Nanobody designs against a Deinococcus DUF3168 domain-containing protein

The target was a DUF3168 domain-containing protein from Deinococcus: MPDPRGSGAAAVSIAQDLHDRLRAALPPQVPVLLPEQFNVPLDAAPLDVQGRPAVGKGERGLGLYLQQHPQGYVQVYDPQPIMTTSGMYDEHWATVDAIAATDAAADALLVLVRRTLGGTPRTGGRTKVTTPPRITREPGSVRISIQFSVRTAHPR

The starting nanobody, numbered sequentially along its chain, was: QVQLQESGGGLVQPGSSLRLSCAASGFTFDDSDMHWVRQAPGKGPEWVSIIRDGFGAKNYATSVKGRFSISRDNPSKTLYLQMNSLRPEDSAVYYCARSSFGLPPGLLIENADYRGQGTQVTVSS

The two are predicted to dock like this:
Amino acid sequence: MPDPRGSGAAAVSIAQDLHDRLRAALPPQVPVLLPEQFNVPLDAAPLDVQGRPAVGKGERGLGLYLQQHPQGYVQVYDPQPIMTTSGMYDEHWATVDAIAATDAAADALLVLVRRTLGGTPRTGGRTKVTTPPRITREPGSVRISIQFSVRTAHPR
Amino acid sequence: QVQLQESGGGLVQPGSSLRLSCAASGFTFDDSDMHWVRQAPGKGPEWVSIIRDGFGAKNYATSVKGRFSISRDNPSKTLYLQMNSLRPEDSAVYYCARSSFGLPPGLLIENADYRGQGTQVTVSS
Repeated sequence: MPDPRGSGAAAVSIAQDLHDRLRAALPPQVPVLLPEQFNVPLDAAPLDVQGRPAVGKGERGLGLYLQQHPQGYVQVYDPQPIMTTSGMYDEHWATVDAIAATDAAADALLVLVRRTLGGTPRTGGRTKVTTPPRITREPGSVRISIQFSVRTAHPR
Repeated sequence: QVQLQESGGGLVQPGSSLRLSCAASGFTFDDSDMHWVRQAPGKGPEWVSIIRDGFGAKNYATSVKGRFSISRDNPSKTLYLQMNSLRPEDSAVYYCARSSFGLPPGLLIENADYRGQGTQVTVSS
């Protein structure tokens, strides 16, 4: 999707469109984070009985967030413009991370993300996986990064 | 040995622009995710932006989105933050930081192995 403010018809941003498609396709227990929510897992804190962030002790950050979300979560990044073909389309590259505590959970998310956003132009998909997944492993967490090409037509 | 050195800060008026630089050495810059984090006096650290290795994917905190732009130049091992339309609330010490995936922003500032000494940005009339 192009920038909704520049096209004339009301539309969501590319990041919001990717988020909305992923939200609709992924289990409700799996958070799908917009680009500006990048720090939400990093700021995770224990909650008191009223659901408010507890003051003081306890695990914080990504480890706790992954305990709270055992199926993992998905992070959307801001799209990068890479090409405009005059009178035809704009192309952006967008990155999505599937993040979980285990390889198995991360791989399960990867499958769903690729099914949701992976496509070919022949099947009418507006997004296409452009690179092999990149895996980063740390103690207690796995990140699988996937880049998509997002194409949007513009009027002639 | 990991070294990060921020520069480009200063005293400016509201609405001005500044470009921060961060010179990196002692690690494989091209394979590292890089961040800008800031800390104002009496406040906790605030994550500002990330730029990923490889693809160069970027994210910004809501408070700076649309005004700040992160970039990197891998040949020169330099990270940049272009700050436009500066506001008094942007006043802080700005740090560049490399991250291991999953480190919280506060840990990035408190561990000198992951950040530089910082550059002061002051926005006041």

Nothing was measured in a lab; all structures and outcomes were computed predictions.

The first design put tyrosine in place of Phe55, phenylalanine in place of Ala57 and glycine in place of Asn59, all in the binder's CDR2. Phe55 had rested on target Thr131, Ser145 and Gln147, and Ala57 on target Tyr77 and Thr95, while Asn59 had hydrogen-bonded to the target backbone at Pro35 and Asp78. Predicted binding was far weaker, with no reliable pose, perhaps through crowding at 57 or lost bonds at 59. The starting nanobody remained the template, the best design so far.

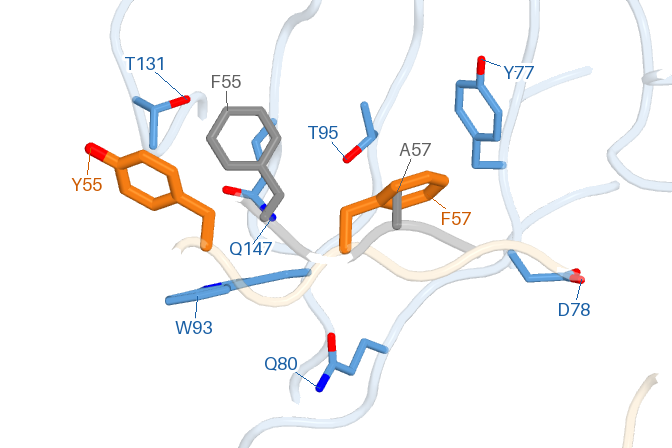
Tyrosine in place of Phe55 and phenylalanine in place of Ala57 (old side chains gray, new orange), with target Tyr77, Thr95 and Gln147 (blue). Throughout, dashed lines are the polar contacts of just the one model drawn; the description keeps to bonds found in a majority of the models.

Next came asparagine in place of Arg52, arginine in place of Lys58 and tryptophan in place of Asn59. Binder Arg52 had formed a salt bridge with target Asp97 and hydrogen bonds with Tyr77 and Ser145; Lys58 had paired backbones with target Asp78. The calculation strongly disfavored this design and left its placement uncertain. Tryptophan probably could not reproduce asparagine's backbone bonds.

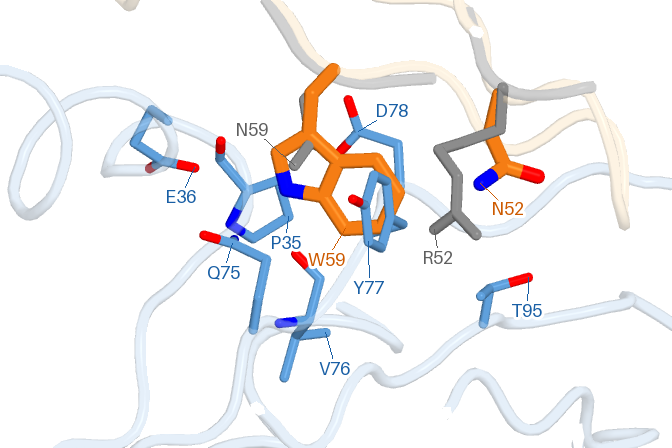
Tryptophan in place of Asn59 and asparagine in place of Arg52, laid onto the template's pose, with target Pro35, Tyr77 and Asp78.

Glutamine in place of Arg52 and leucine in place of Asn59 changed two binder residues that lay against target Tyr77. Predicted affinity was lower, and no dependable pose emerged. Leucine is close to asparagine in size, so lost hydrogen bonding was a plausible cause.

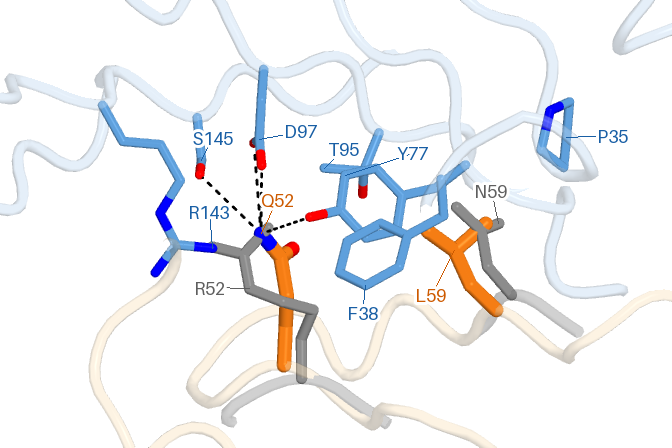
Glutamine in place of Arg52 and leucine in place of Asn59, with target Pro35, Tyr77 and Asp97.

Proline in place of Arg52, the partner of target Asp97, was paired with phenylalanine in place of Gly54, which had no lasting contact. The pair was predicted to destabilize the complex greatly. The structure was uncertain, but adding proline and removing glycine may have distorted CDR2.

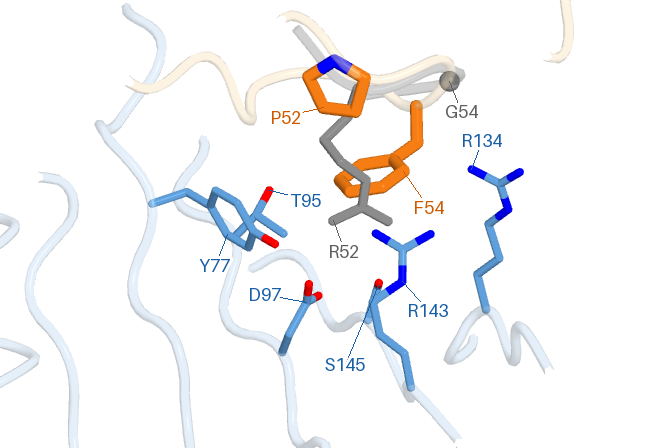
Proline in place of Arg52 and phenylalanine in place of Gly54, with target Tyr77, Asp97 and Arg134.

Another design had leucine in place of Ile50, which touched target Phe38, along with phenylalanine in place of Arg52 and histidine in place of Lys58. Predicted binding was much weaker, without a trustworthy pose. A rigid ring at 52 may have fitted poorly beside target Tyr77.

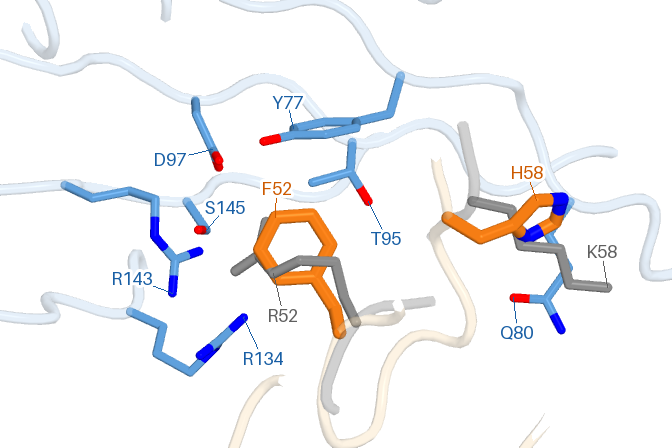
Phenylalanine in place of Arg52 and histidine in place of Lys58, with target Tyr77, Gln80 and Asp97.

Tyrosine in place of Asn59 came with glutamine in place of Leu103, a CDR3 residue that only grazed target Leu42. This was predicted to be very damaging, and the binder could not be placed reliably. Since Leu103 made so little contact, losing Asn59's bonds was the likelier cause.

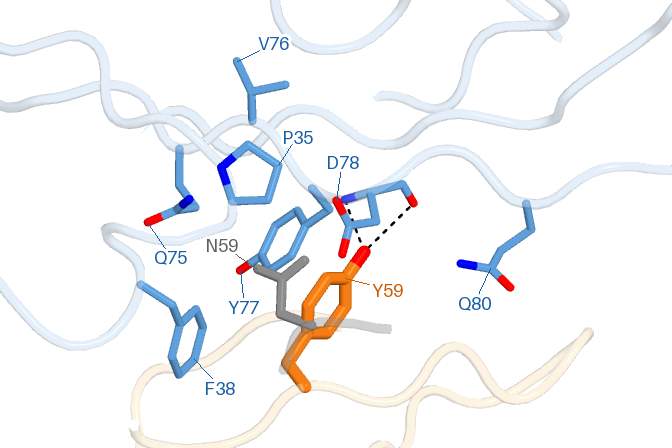
Tyrosine in place of Asn59, with target Pro35, Tyr77 and Asp78.

The next design combined leucine in place of Arg52, asparagine in place of Gly56 and phenylalanine in place of Leu103. Gly56 had bonded through its backbone to target Gln80. Predicted affinity was about the same, and the template was kept. Leu52 still lay on target Tyr77, Asn56 preserved the backbone bond, and Phe103 brushed target Leu42. The salt bridge at 52 thus seemed dispensable, possibly because repulsion from nearby target Arg143 had offset it.

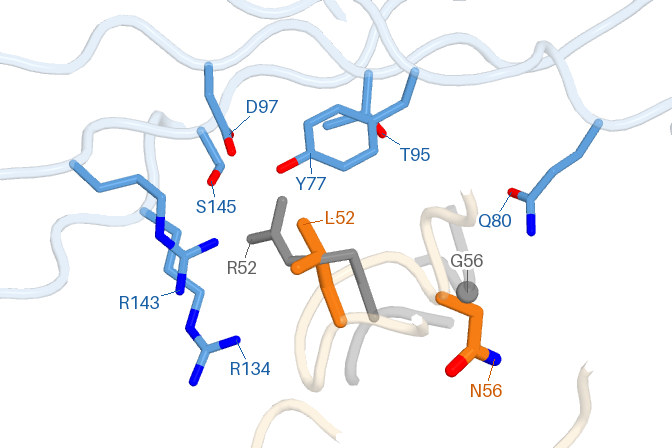
Leucine in place of Arg52 and asparagine in place of Gly56, with target Tyr77, Gln80 and Arg143.

Asparagine in place of Gly56 was then joined by phenylalanine in place of Ala57, whose methyl group sat against target Tyr77 and Thr95. The calculation heavily disfavored the pair and gave no credible pose. Asn56 had just been tolerated, suggesting that position 57 lacked room for a ring.

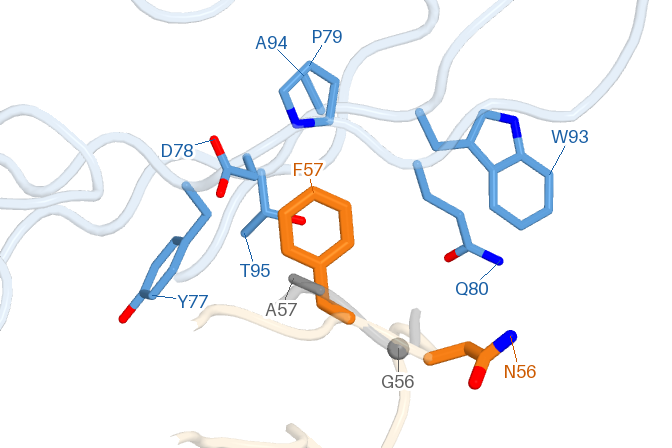
Phenylalanine in place of Ala57 and asparagine in place of Gly56, with target Tyr77, Gln80 and Thr95.

Tryptophan in place of Ile50 accompanied two CDR3 mutations, asparagine in place of Phe101 and tryptophan in place of Pro104. Phe101 had nestled among target Leu62, Ile99, Glu138, Ser141 and Arg143, while Pro104 skimmed target Leu42. Predicted affinity was far lower. With no clear pose, lost aromatic packing could not be distinguished from crowding by the tryptophans.

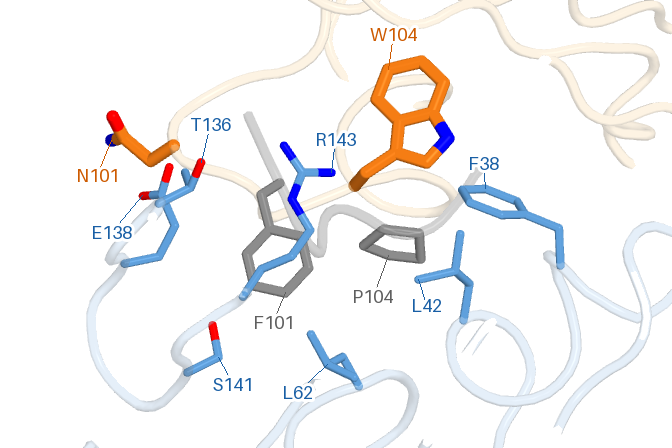
Asparagine in place of Phe101 and tryptophan in place of Pro104, laid onto the template's pose, with target Leu42, Leu62 and Arg143.

Isoleucine in place of Phe55 was tried with proline in place of Gly106 and tyrosine in place of Leu107, two CDR3 residues without steady contacts. The set was predicted to be tolerated, but brought no gain and was not kept. Ile55 traded the ring's contacts for target Thr95, perhaps an adequate substitute, and Tyr107 just reached target Arg60.

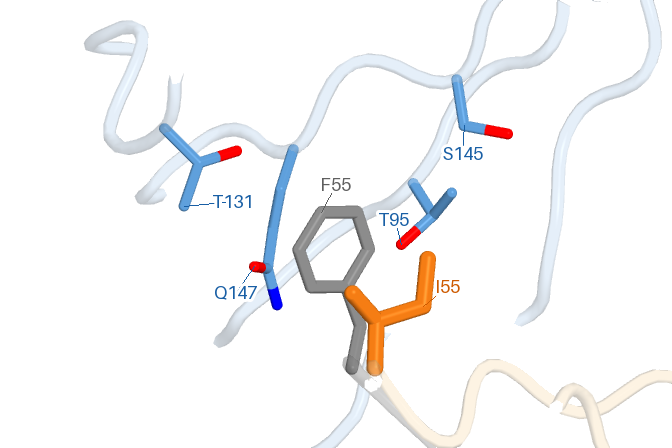
Isoleucine in place of Phe55, with target Thr95, Thr131 and Gln147.

Glutamine in place of Asp33, a CDR1 residue salt-bridged to target Arg143, came with leucine in place of both Ile50 and Gly56. Predicted binding was essentially unchanged, so the template stayed. In a shifted pose, Gln33 hydrogen-bonded to target Arg143 and Leu50 touched target Phe38 and Tyr77, which may have balanced losses such as the bond to target Gln80.

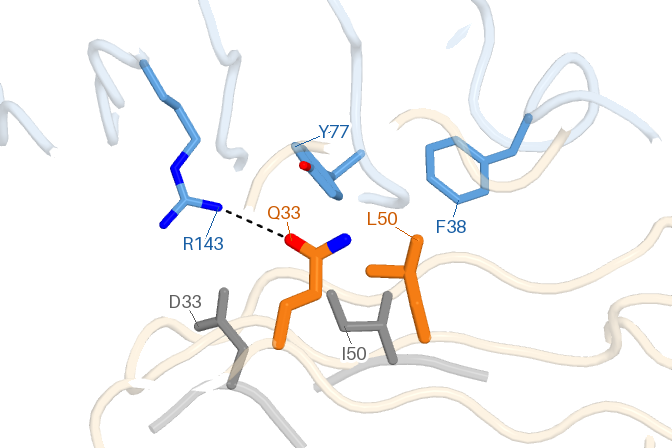
Leucine in place of Ile50 and glutamine in place of Asp33, with target Phe38, Tyr77 and Arg143.

Isoleucine in place of Arg52 and glycine in place of Phe55 altered two neighbors of target Ser145, while leucine in place of Ile109 changed a residue lacking steady contact. The design was predicted to destabilize the complex severely, and its pose was unresolved. Glycine may have removed needed packing and loosened the loop.

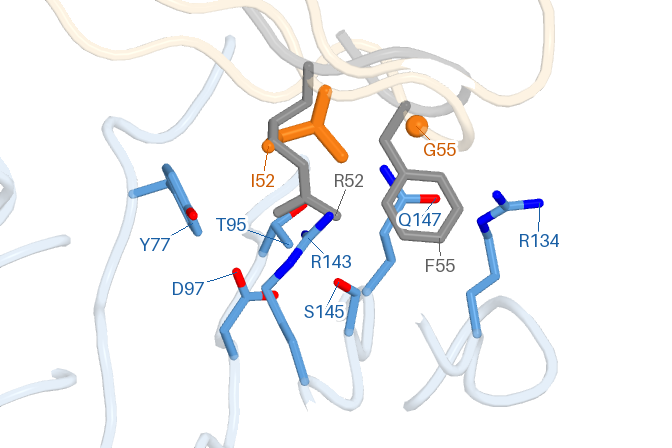
Isoleucine in place of Arg52 and glycine in place of Phe55, with target Tyr77, Ser145 and Gln147.

Then came glycine in place of Asp53, proline in place of Phe55 and tyrosine in place of Asn59. Asp53 had formed a salt bridge with target Arg134. Predicted binding was far weaker, with no convincing pose. Every design lacking Asn59 had been disfavored, although altered loop geometry could also have contributed here.

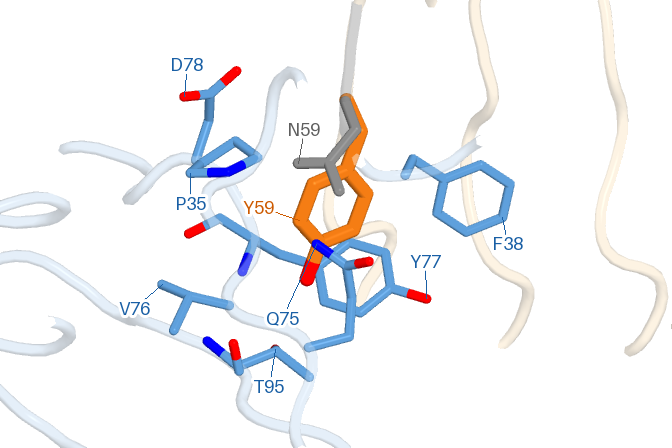
Tyrosine in place of Asn59, laid onto the template's pose, with target Pro35, Tyr77 and Asp78.

Tyrosine in place of Leu107 and arginine in place of Glu110 changed two CDR3 residues that had no consistent target contact. Predicted affinity was higher, and this design became the template. Tyr107 lay against the target's own Arg52 and Pro53, and Arg110 hydrogen-bonded to the backbone of target Gly51. Binder Leu103 gained contact with target Arg60, while Gly56 lost its bond to target Gln80. Engaging this additional target loop probably helped. Tyr107 had appeared earlier without benefit, so Arg110 or the combination may have mattered.

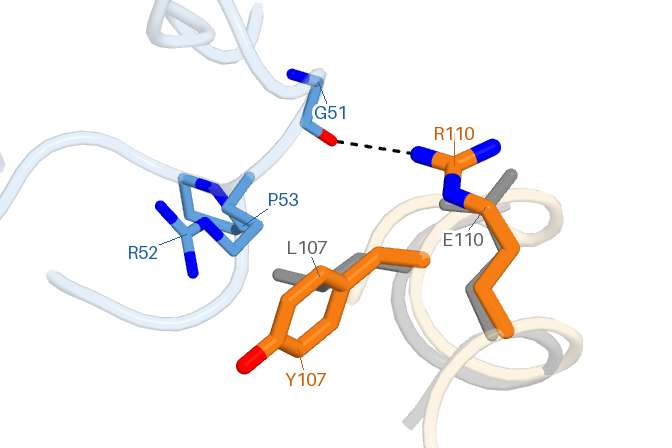
Tyrosine in place of Leu107 and arginine in place of Glu110, the old binder laid onto the new pose, with target Gly51, Arg52 and Pro53.

The new template received asparagine in place of Arg98, aspartate in place of Phe101 and leucine in place of Tyr114. Of these, only Phe101 had steadily touched the target, including Leu62 and Glu138. The mutations were predicted to be damaging and were dropped. The pose shifted and Asp101 made only glancing contacts, plausibly because a short acid packed poorly and was repelled by target Glu138.

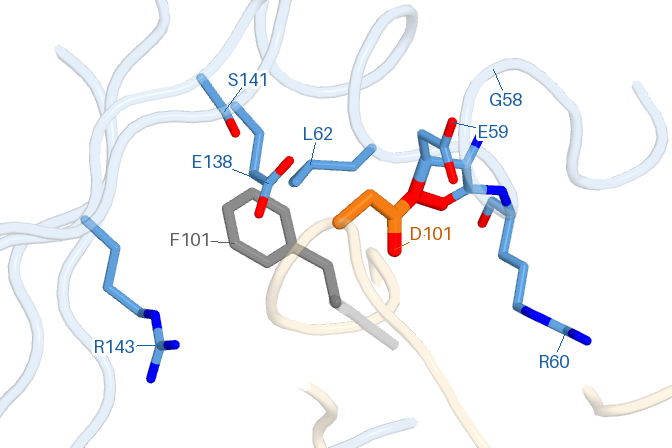
Aspartate in place of Phe101, with target Leu62, Glu138 and Ser141.

Threonine in place of Arg52 and serine in place of Asp53 were combined with arginine in place of Gly106. Binder Arg52 had paired with target Asp97 but lay near the like charges of Arg134 and Arg143; Asp53 had paired with target Arg134, and Gly106 had no regular partner. The calculation favored this design, which became the template. Thr52 kept contact with target Tyr77, Ser53 grazed both target arginines, and Arg106 formed a salt bridge with target Asp43 while leaning on Leu47. Binder Phe55 gained target Arg134 and Ile146, and Gly56 recovered its bond. Reduced repulsion and the new salt bridge may both have contributed.

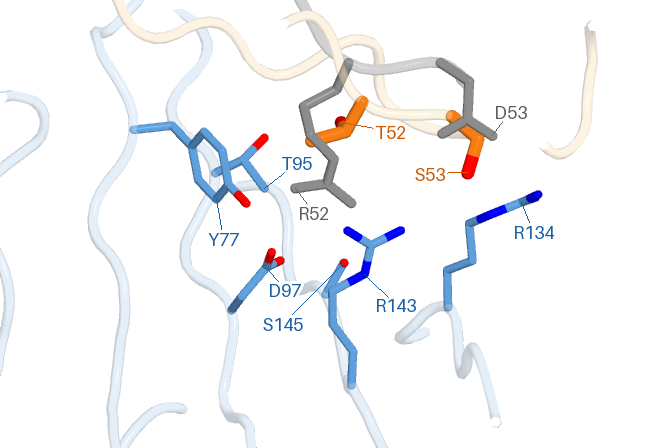
Threonine in place of Arg52 and serine in place of Asp53, with target Tyr77, Asp97, Arg134 and Arg143.

Leucine in place of Phe55, whose ring now spanned target Thr131, Arg134 and Ser145 to Gln147, came with lysine in place of Ser100, which lacked steady contact. Predicted affinity held about level, and the template was retained. Leu55 rested only on target Ser145 and Lys100 found no partner, but a new backbone bond from binder Tyr60 to target Asp78 may have compensated.

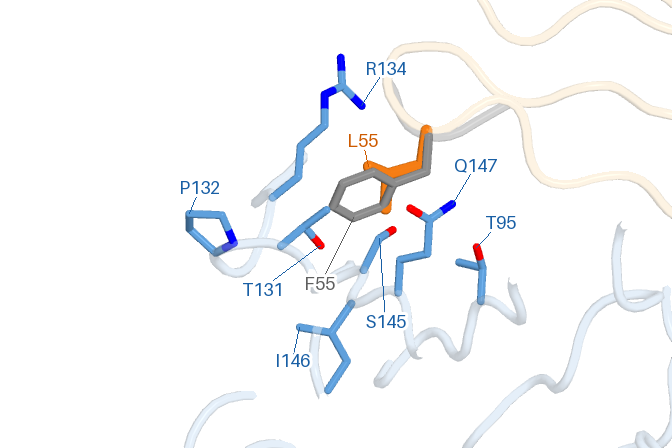
Leucine in place of Phe55, with target Thr131, Arg134 and Ser145.

The best design overall carried the new residues Thr52, Ser53, Arg106, Tyr107 and Arg110. Its predicted binding was far stronger than the starting nanobody's, with moderate confidence in the modelled interface. Its sequence was: QVQLQESGGGLVQPGSSLRLSCAASGFTFDDSDMHWVRQAPGKGPEWVSIITSGFGAKNYATSVKGRFSISRDNPSKTLYLQMNSLRPEDSAVYYCARSSFGLPPRYLIRNADYRGQGTQVTVSS

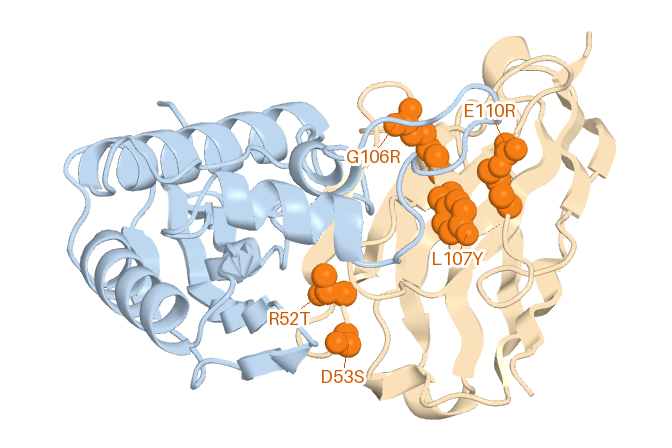
The whole complex, with the target pale blue, the binder pale orange and side chains that differ from the start as orange spheres.

The predictions favored a binder anchored by CDR2 around target Tyr77 and Asp78, with Asn59 and the backbone of residue 58 supplying hydrogen bonds and a small alanine at 57. Binder position 55 suited a hydrophobic side chain, whether phenylalanine, isoleucine or leucine, and 52 accepted uncharged threonine or leucine. Around this core, the better designs kept an aliphatic residue at 50 against target Phe38, an acid or amide at 33 facing target Arg143, and Phe101 against target Leu62. Both predicted gains added CDR3 contacts, through Tyr107 and Arg110 at the target's Gly51 to Pro53 loop and through Arg106 at target Asp43. The calculation disfavored designs that replaced Asn59, put a ring at 57, made 101 small and polar, or introduced proline or glycine into CDR2. Because mutations always came in groups, each of these preferences remained an inference.